Student: What surface does this nanobody cover on its target, a nucleotidyltransferase domain-containing protein from the Terrabacteria group?

Target: MDKRKNKRKIASRETIIRKLKEATASLEKEIKIDKVYLFGSYANGNPRDYSDVDVAVISPDFGKNFINETVFLMEFFHKTGLIVEPHVYTRDEYKEAIEGTFLYDEVIQKGITI

Starting nanobody: QVQLVESGGGLVQAGGSLRLACIASGRLSSILIMAWFRQAPGKEREFVAAIDWSGGSTYYGESVKGRFTISRDNAKNTVYLQMNRLKPEDTAVYFCAAFQIGRDSRGMRFLKRFWGQGTQVTVSS

The predicted pose of the binder on its target:
């Protein structure tokens, strides 16, 4: 391999979004998706080495088993090669998001729609 | 706040076995999932295995399915990774992760992840 390339110089936001769109396309074959957001340090432009990629997924299919749904998302986003921190939200939670909720303040207001 | 300490890494010949442990301490109520990830030199960190902390259901990445087993001991706040039939491509730093559910000021859930420092596993051919 080319050792001269700095792999830790990181994927650009463009690359991350492209990889997330690819993973989301696969995910849409399994569940309905209302929204997917990239948020956190990669959305705000301040990622550090080893920063997680924060991804929120809103789906009407979520709400039955939060743990299964979280691991399910980890598996789908694993294909991107990114370290994704998945955030499961239901359609009802999305409708209820108001100022003071994490979903409103950190995801909807500051995030990037995928 | 959750602290995670991994142990059990080392050098092993191909075909061999190792058992990793991750001990959790701190505010452990509402931990939902414990997981293992790994990162080989020059590669991105990848998902290895996860366990539902209270219910015990297990999940595995494709590359380790059938060879690795995740388990837990809730009394010791410890998660284990039994790694069998190890291959050189399993060489990596293995990281423990914990996923804790929190509630914001309006009572809506959100997920928070904590990382351990990692333990090196080296599989010689």
């Amino acid at each position: 391999m080319d050792k001269r390339k700095n792999k830790r110089k990181i994927a650009s936001r463009e690359t991350i979004i492209r990889k997330l769109k690819e993973a989301t396309a696969s995910l849409e074959k399994e569940i309905k998706i209302d929204k997917v957001y990239l948020f956190g340090s990669y959305a705000n432009g301040n990622p550090r080495d080893y920063s997680d990629v924060d991804v929120a997924v809103i789906s009407p299919d979520f709400g039955k088993n939060f743990i299964n749904e979280t691991v399910f998302l980890m598996e789908f986003f694993h294909k991107t090669g990114l370290i994704v921190e998945p955030h499961v939200y239901t359609r009802d939670e999305y409708k209820e998001a108001i100022e003071g909720t994490f979903l409103y303040d950190e995801v909807i207001q500051k995030g990037i729609t995928i | 706040q959750v602290q995670l300490v991994e142990s059990g890494g080392g050098l092993v010949q191909a075909g061999g076995s190792l058992r990793l442990a991750c001990i959790a301490s701190g505010r452990l109520s509402s931990i939902l999932i414990m997981a293992w990830f790994r990162q080989a030199p020059g590669k991105e960190r990848e998902f290895v295995a996860a366990i539902d902390w209270s219910g015990g259901s297990t999940y595995y990445g494709e590359s380790v399915k059938g060879r690795f087993t995740i388990s837990r001991d809730n009394a010791k706040n410890t998660v284990y990774l039994q790694m069998n039939r190890l291959k050189p491509e399993d060489t990596a730093v293995y990281f423990c992760a914990a996923f804790q559910i929190g509630r914001d000021s309006r009572g809506m859930r959100f997920l928070k992840r904590f990382w351990g420092q990692g333990t090196q596993v080296t599989v010689s051919s």

Tutor: It covers a helical face, a neighboring strand and nearby loops. All structures and binding outcomes here come from computation rather than measurement. Numbering is sequential along each chain, not an antibody scheme. Each mutation is made in the template, the best binder so far.

Student: Binder Asp104 touches target Thr101 and hydrogen-bonds to the Phe102 backbone. What does D104L do?

Tutor: It is strongly disfavored by the calculation. Leucine rests against Phe102 without the hydrogen bond, and binder Arg106 and Met108 lose contacts too. Aspartate probably holds this stretch of CDR3 in place.

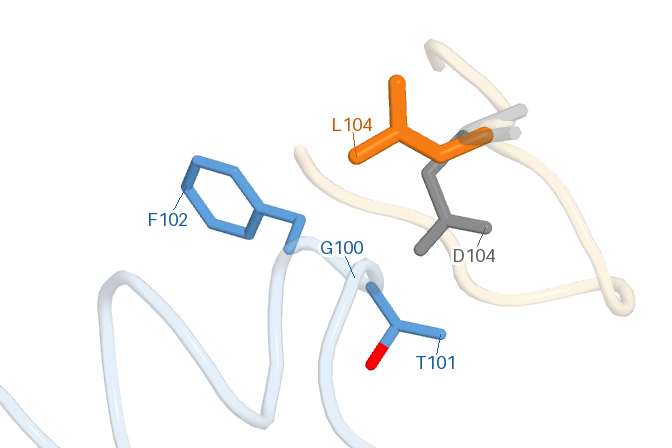
D104L beside target Gly100, Thr101 and Phe102, with the old side chain gray, the new one orange and target residues blue. In every panel, a dashed line is a polar contact in that particular model; some don't hold up in repeat predictions, and the text doesn't count them.

Student: Binder Arg113 forms a salt bridge with target Asp52 and backbone-mediated hydrogen bonds with Val84 and Glu85. What about R113K?

Tutor: The calculation is indifferent, so the template stays. Lysine pairs with both Asp52 and Glu85, perhaps offsetting the lost hydrogen bonds.

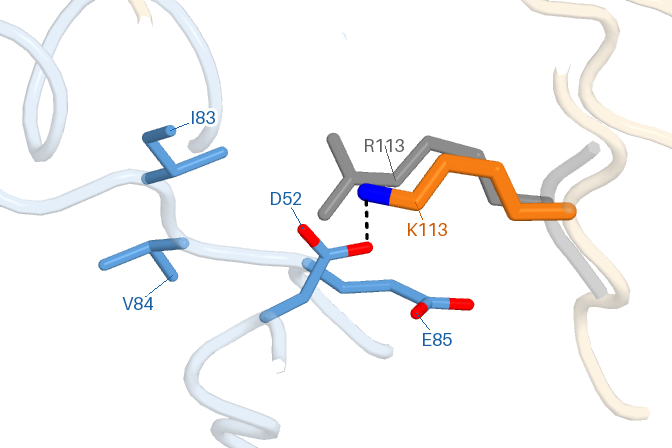
R113K with target Asp52, Val84 and Glu85.

Student: In CDR1, Ile33 lies against target Ile67 and Thr70. How does I33S fare?

Tutor: The calculation heavily disfavors it. Serine keeps only Ile67, and binder Arg109 loses its hydrogen bonds to the target strand. Isoleucine's nonpolar bulk may help seat the whole binder.

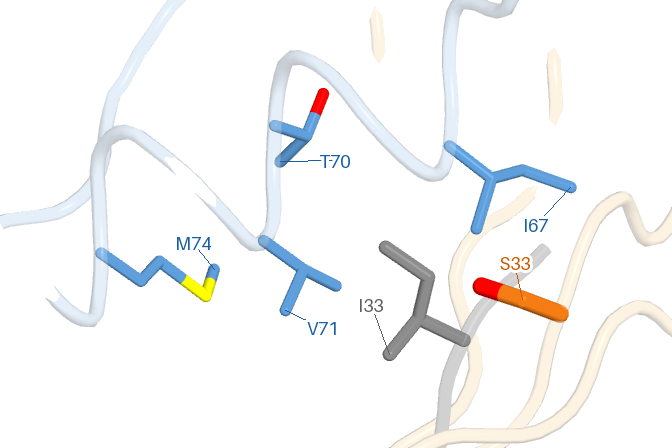
I33S with target Ile67, Thr70, Val71 and Met74.

Student: Binder Arg109 touches target Phe66, hydrogen-bonds with Val88 and Tyr89, and pairs with Glu93. What happens with R109I?

Tutor: This variant is strongly disfavored. It has no reliable predicted placement, plausibly because isoleucine supplies neither arginine's charge nor its hydrogen-bonding tip.

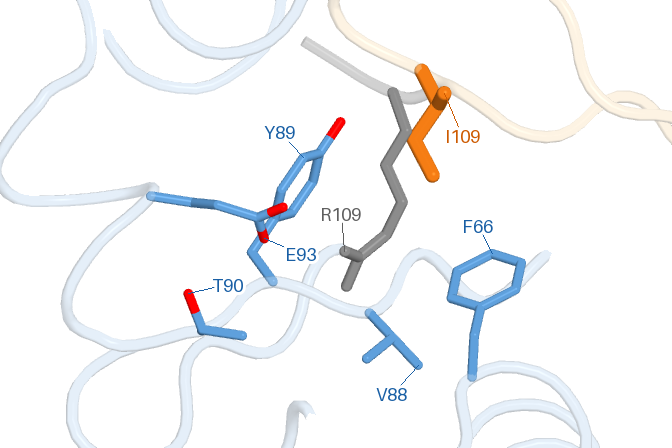
R109I with target Phe66, Val88, Tyr89 and Glu93.

Student: And R109Q, at the same contacts?

Tutor: It is disfavored, though less severely. Glutamine only grazes target Tyr89, while binder Asp104 gains contact with target Phe102. Polarity apparently cannot replace arginine's reach and charge.

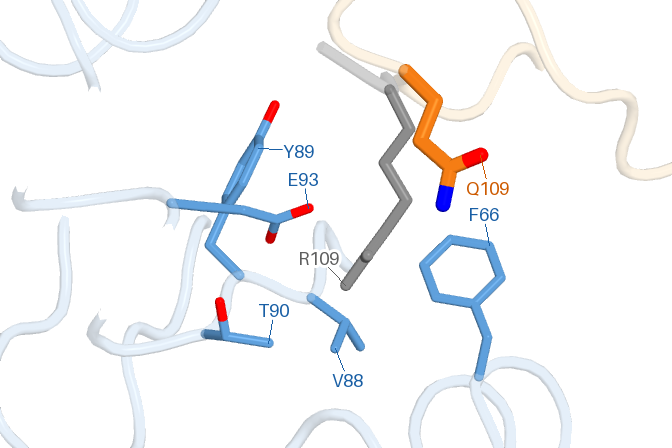
R109Q with target Phe66, Val88, Tyr89 and Glu93.

Student: Binder Phe99 leans on target Met74. Does F99I matter?

Tutor: It comes out about level with the template. Isoleucine still meets Met74, which seems sufficient, although binder Met108 loses target Glu96.

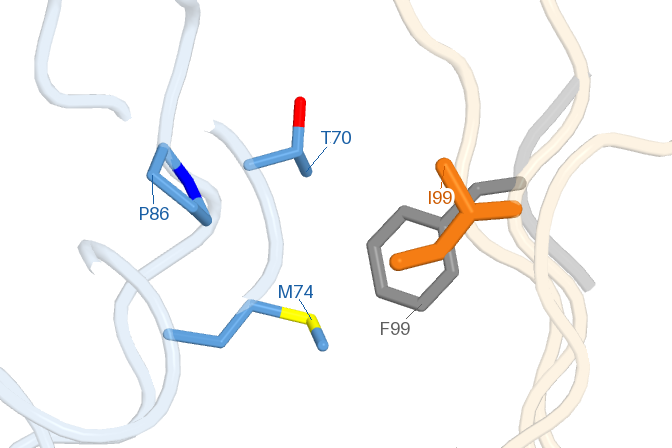
F99I with target Thr70, Met74 and Pro86.

Student: Back at binder Arg109, which links the target strand and Glu93, what does R109L give?

Tutor: The calculation disfavors it by a wide margin, and its position on the target is uncertain. Like isoleucine and glutamine, leucine cannot form the salt bridge, a likely shared cause.

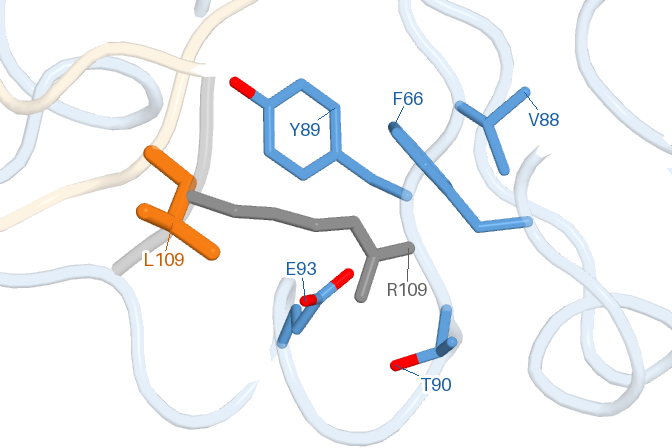
R109L laid onto the earlier design's pose, with target Phe66, Val88, Tyr89 and Glu93.

Student: What if R113Y replaces the arginine facing target Asp52, Val84 and Glu85?

Tutor: That is favored by the calculation and becomes the template. Tyrosine lies along target Glu85, Pro86 and His87 and hydrogen-bonds to the Pro86 backbone, while binder Trp115 gains a hydrogen bond to Glu85. This fit along the strand appears to outweigh the lost salt bridge.

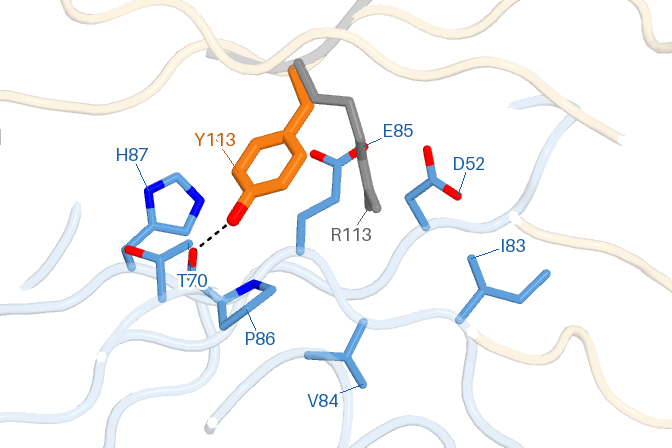
R113Y with target Asp52, Glu85, Pro86 and His87.

Student: Binder Ser105 hydrogen-bonds to the backbone of target Gly100. What follows from S105R?

Tutor: There is little change, and serine stays. Arginine merely brushes Gly100, suggesting that the bond is dispensable.

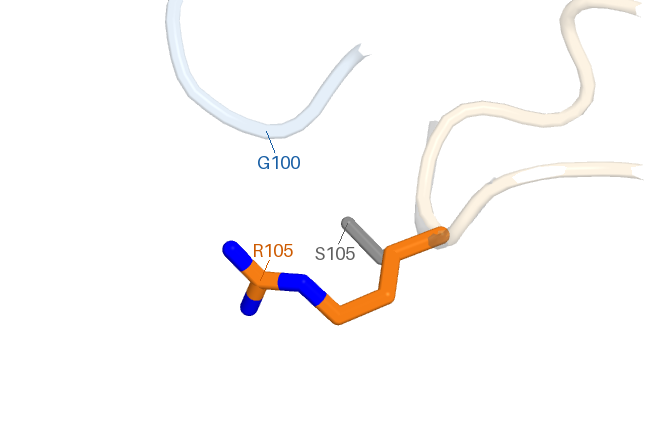
S105R with target Gly100.

Student: The binder's own Asp52, in CDR2, touches target Ile67. How about D52I?

Tutor: The calculation disfavors it. Isoleucine still touches Ile67, but binder Tyr59 loses its hydrogen bond to target Asn68. Aspartate may help organize this part of CDR2.

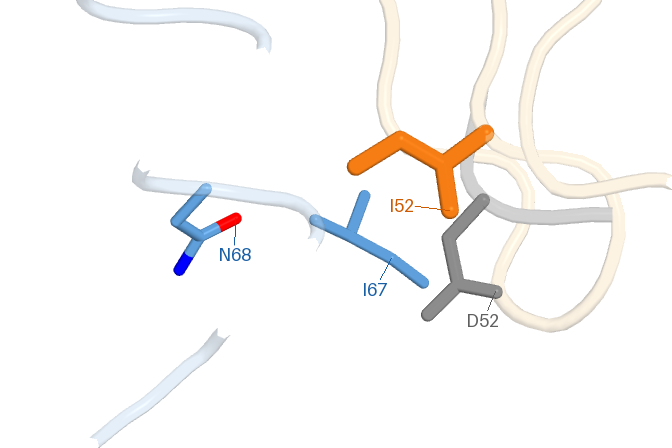
D52I with target Ile67 and Asn68.

Student: Binder Tyr113 now runs along target Glu85 to His87. What does Y113D do?

Tutor: It is sharply disfavored. Aspartate sits near the negative charges of target Asp52 and Glu85, so repulsion is likely. The bond to Pro86 disappears, as does that between binder Trp115 and target Asp52.

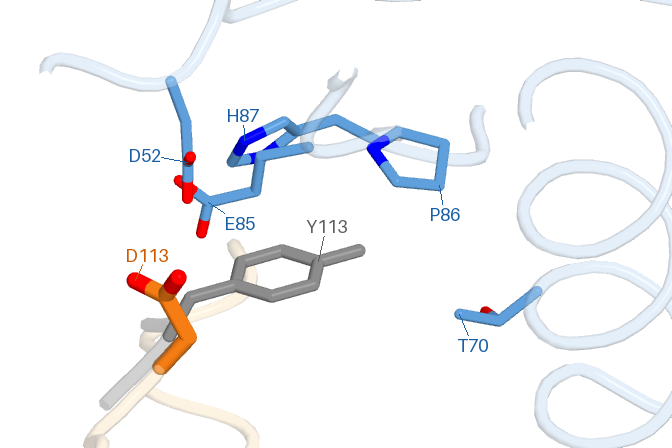
Y113D with target Asp52, Glu85, Pro86 and His87.

Student: Binder Leu111 rests on target Phe66. And L111S?

Tutor: The calculation favors this variant, making it the template. Serine contacts target His87, and binder Phe99 now reaches Phe66. A smaller residue may let its neighbors settle closer.

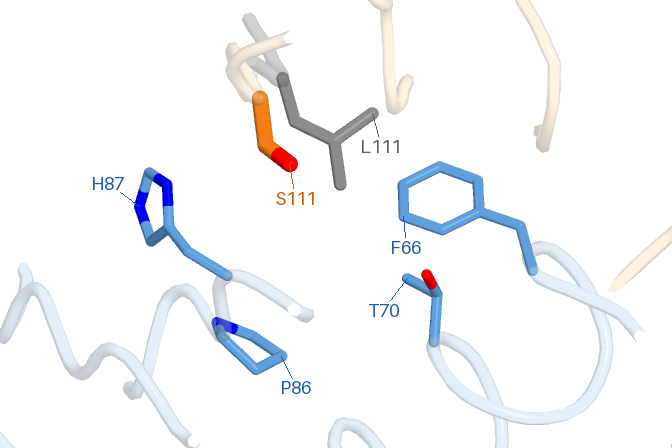
L111S with target Phe66 and His87.

Student: Binder Tyr59 hydrogen-bonds to target Asn68 and touches Val71. What comes of Y59W?

Tutor: It is neither favored nor disfavored, so tyrosine remains. Tryptophan covers Ile67, Asn68 and Val71, and broader packing possibly compensates for the missing bond.

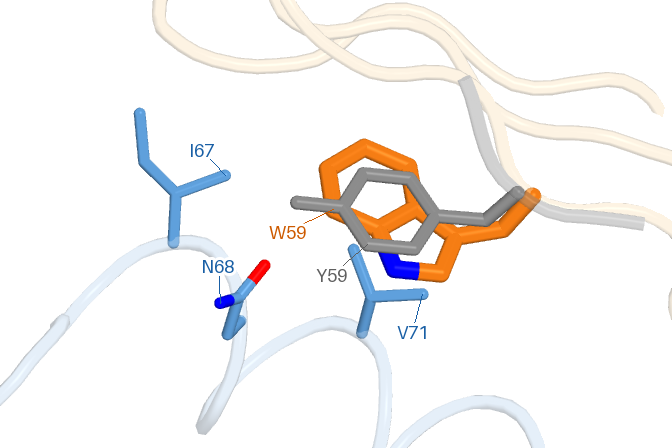
Y59W with target Ile67, Asn68 and Val71.

Student: Binder Phe99 now contacts target Phe66, Thr70 and Met74. How does F99L fare?

Tutor: It is favored and carried forward. Leucine only skims Phe66 and Thr70, while binder Phe37 gains target Met74 and binder Trp115 loses target Ile83. Repacking may help, but the contacts don't clearly explain the gain, and isoleucine here was neutral in an earlier template.

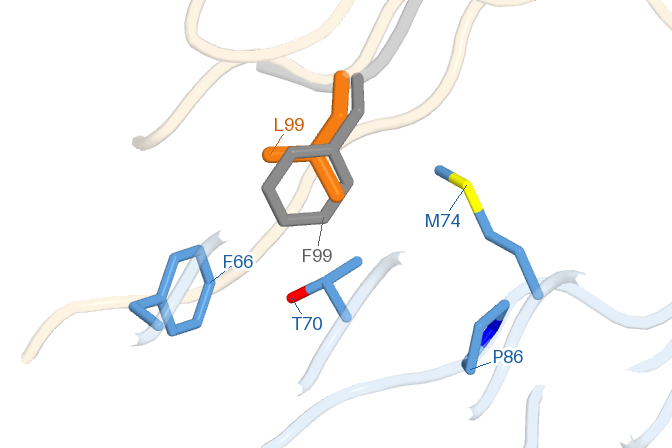
F99L with target Phe66, Thr70 and Met74.

Student: In this template, Ser111 scarcely reaches target Phe66 and His87. What about S111N?

Tutor: The result is roughly a tie, and serine is kept. Asparagine touches His87 and hydrogen-bonds to the target's Pro86 backbone, perhaps just repaying the cost of shedding water.

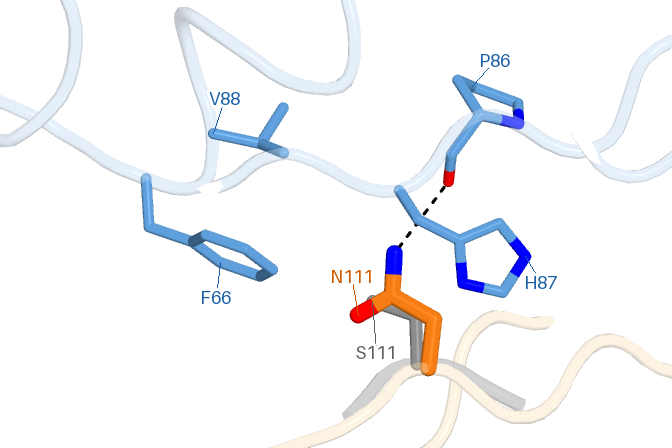
S111N with target Phe66, Pro86 and His87.

Student: Binder Arg106 lies over target Ile98, Gly100 and Thr101 and hydrogen-bonds to the Glu99 backbone. What does R106K change?

Tutor: The calculation shows no real preference. Lysine keeps only Gly100 and Thr101, so the other contacts seem to contribute little.

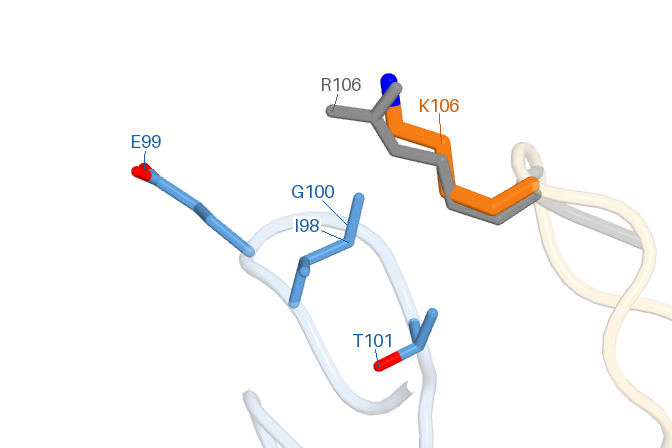
R106K with target Ile98, Glu99, Gly100 and Thr101.

Student: And R106Y, against that same loop?

Tutor: It also comes out about even, leaving arginine in place. Tyrosine covers target Ile98, Gly100 and Thr101, while binder Ser105 loses its hydrogen bond and binder Met108 loses Thr101. Positive charge appears optional here.

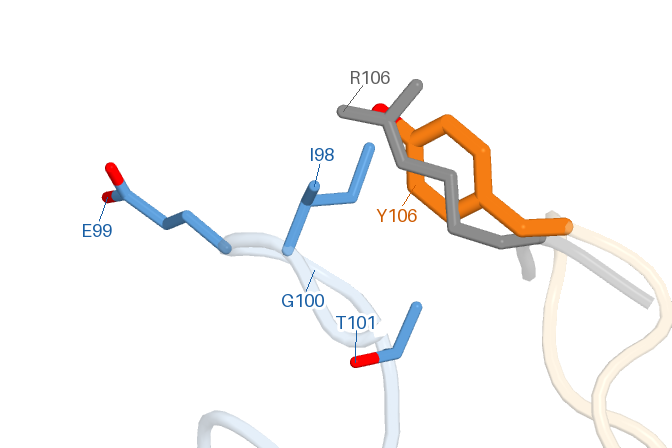
R106Y with target Ile98, Glu99, Gly100 and Thr101.

Student: Which design is best overall?

Tutor: The one carrying R113Y, L111S and F99L. The calculation strongly favors it over the start and predicts its interface with confidence.

Final nanobody: QVQLVESGGGLVQAGGSLRLACIASGRLSSILIMAWFRQAPGKEREFVAAIDWSGGSTYYGESVKGRFTISRDNAKNTVYLQMNRLKPEDTAVYFCAALQIGRDSRGMRFSKYFWGQGTQVTVSS

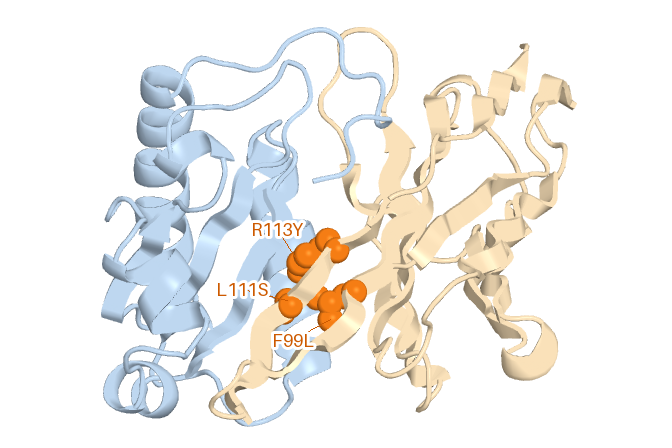
The final complex, with the target pale blue, the binder pale orange and the side chains changed by R113Y, L111S and F99L as orange spheres.

Student: So what does this target want from a binder?

Tutor: The predictions favor keeping binder Arg109 for target Glu93 and the strand backbone, Asp104 for the target's Phe102 backbone, and nonpolar Ile33 against the helix. They also prefer aspartate to isoleucine at binder position 52.

At binder position 113 they favor tyrosine, whose ring and hydroxyl suit the strand around target Pro86. A small polar residue is preferred at 111 and, alongside those changes, leucine at 99. Binder positions 59, 105 and 106 tolerate the replacements tried.

The predictions argue against putting negative charge beside target Asp52 and Glu85, shrinking binder Ile33 to serine, or trading the charged side chains of binder Asp104 and Arg109 for uncharged ones.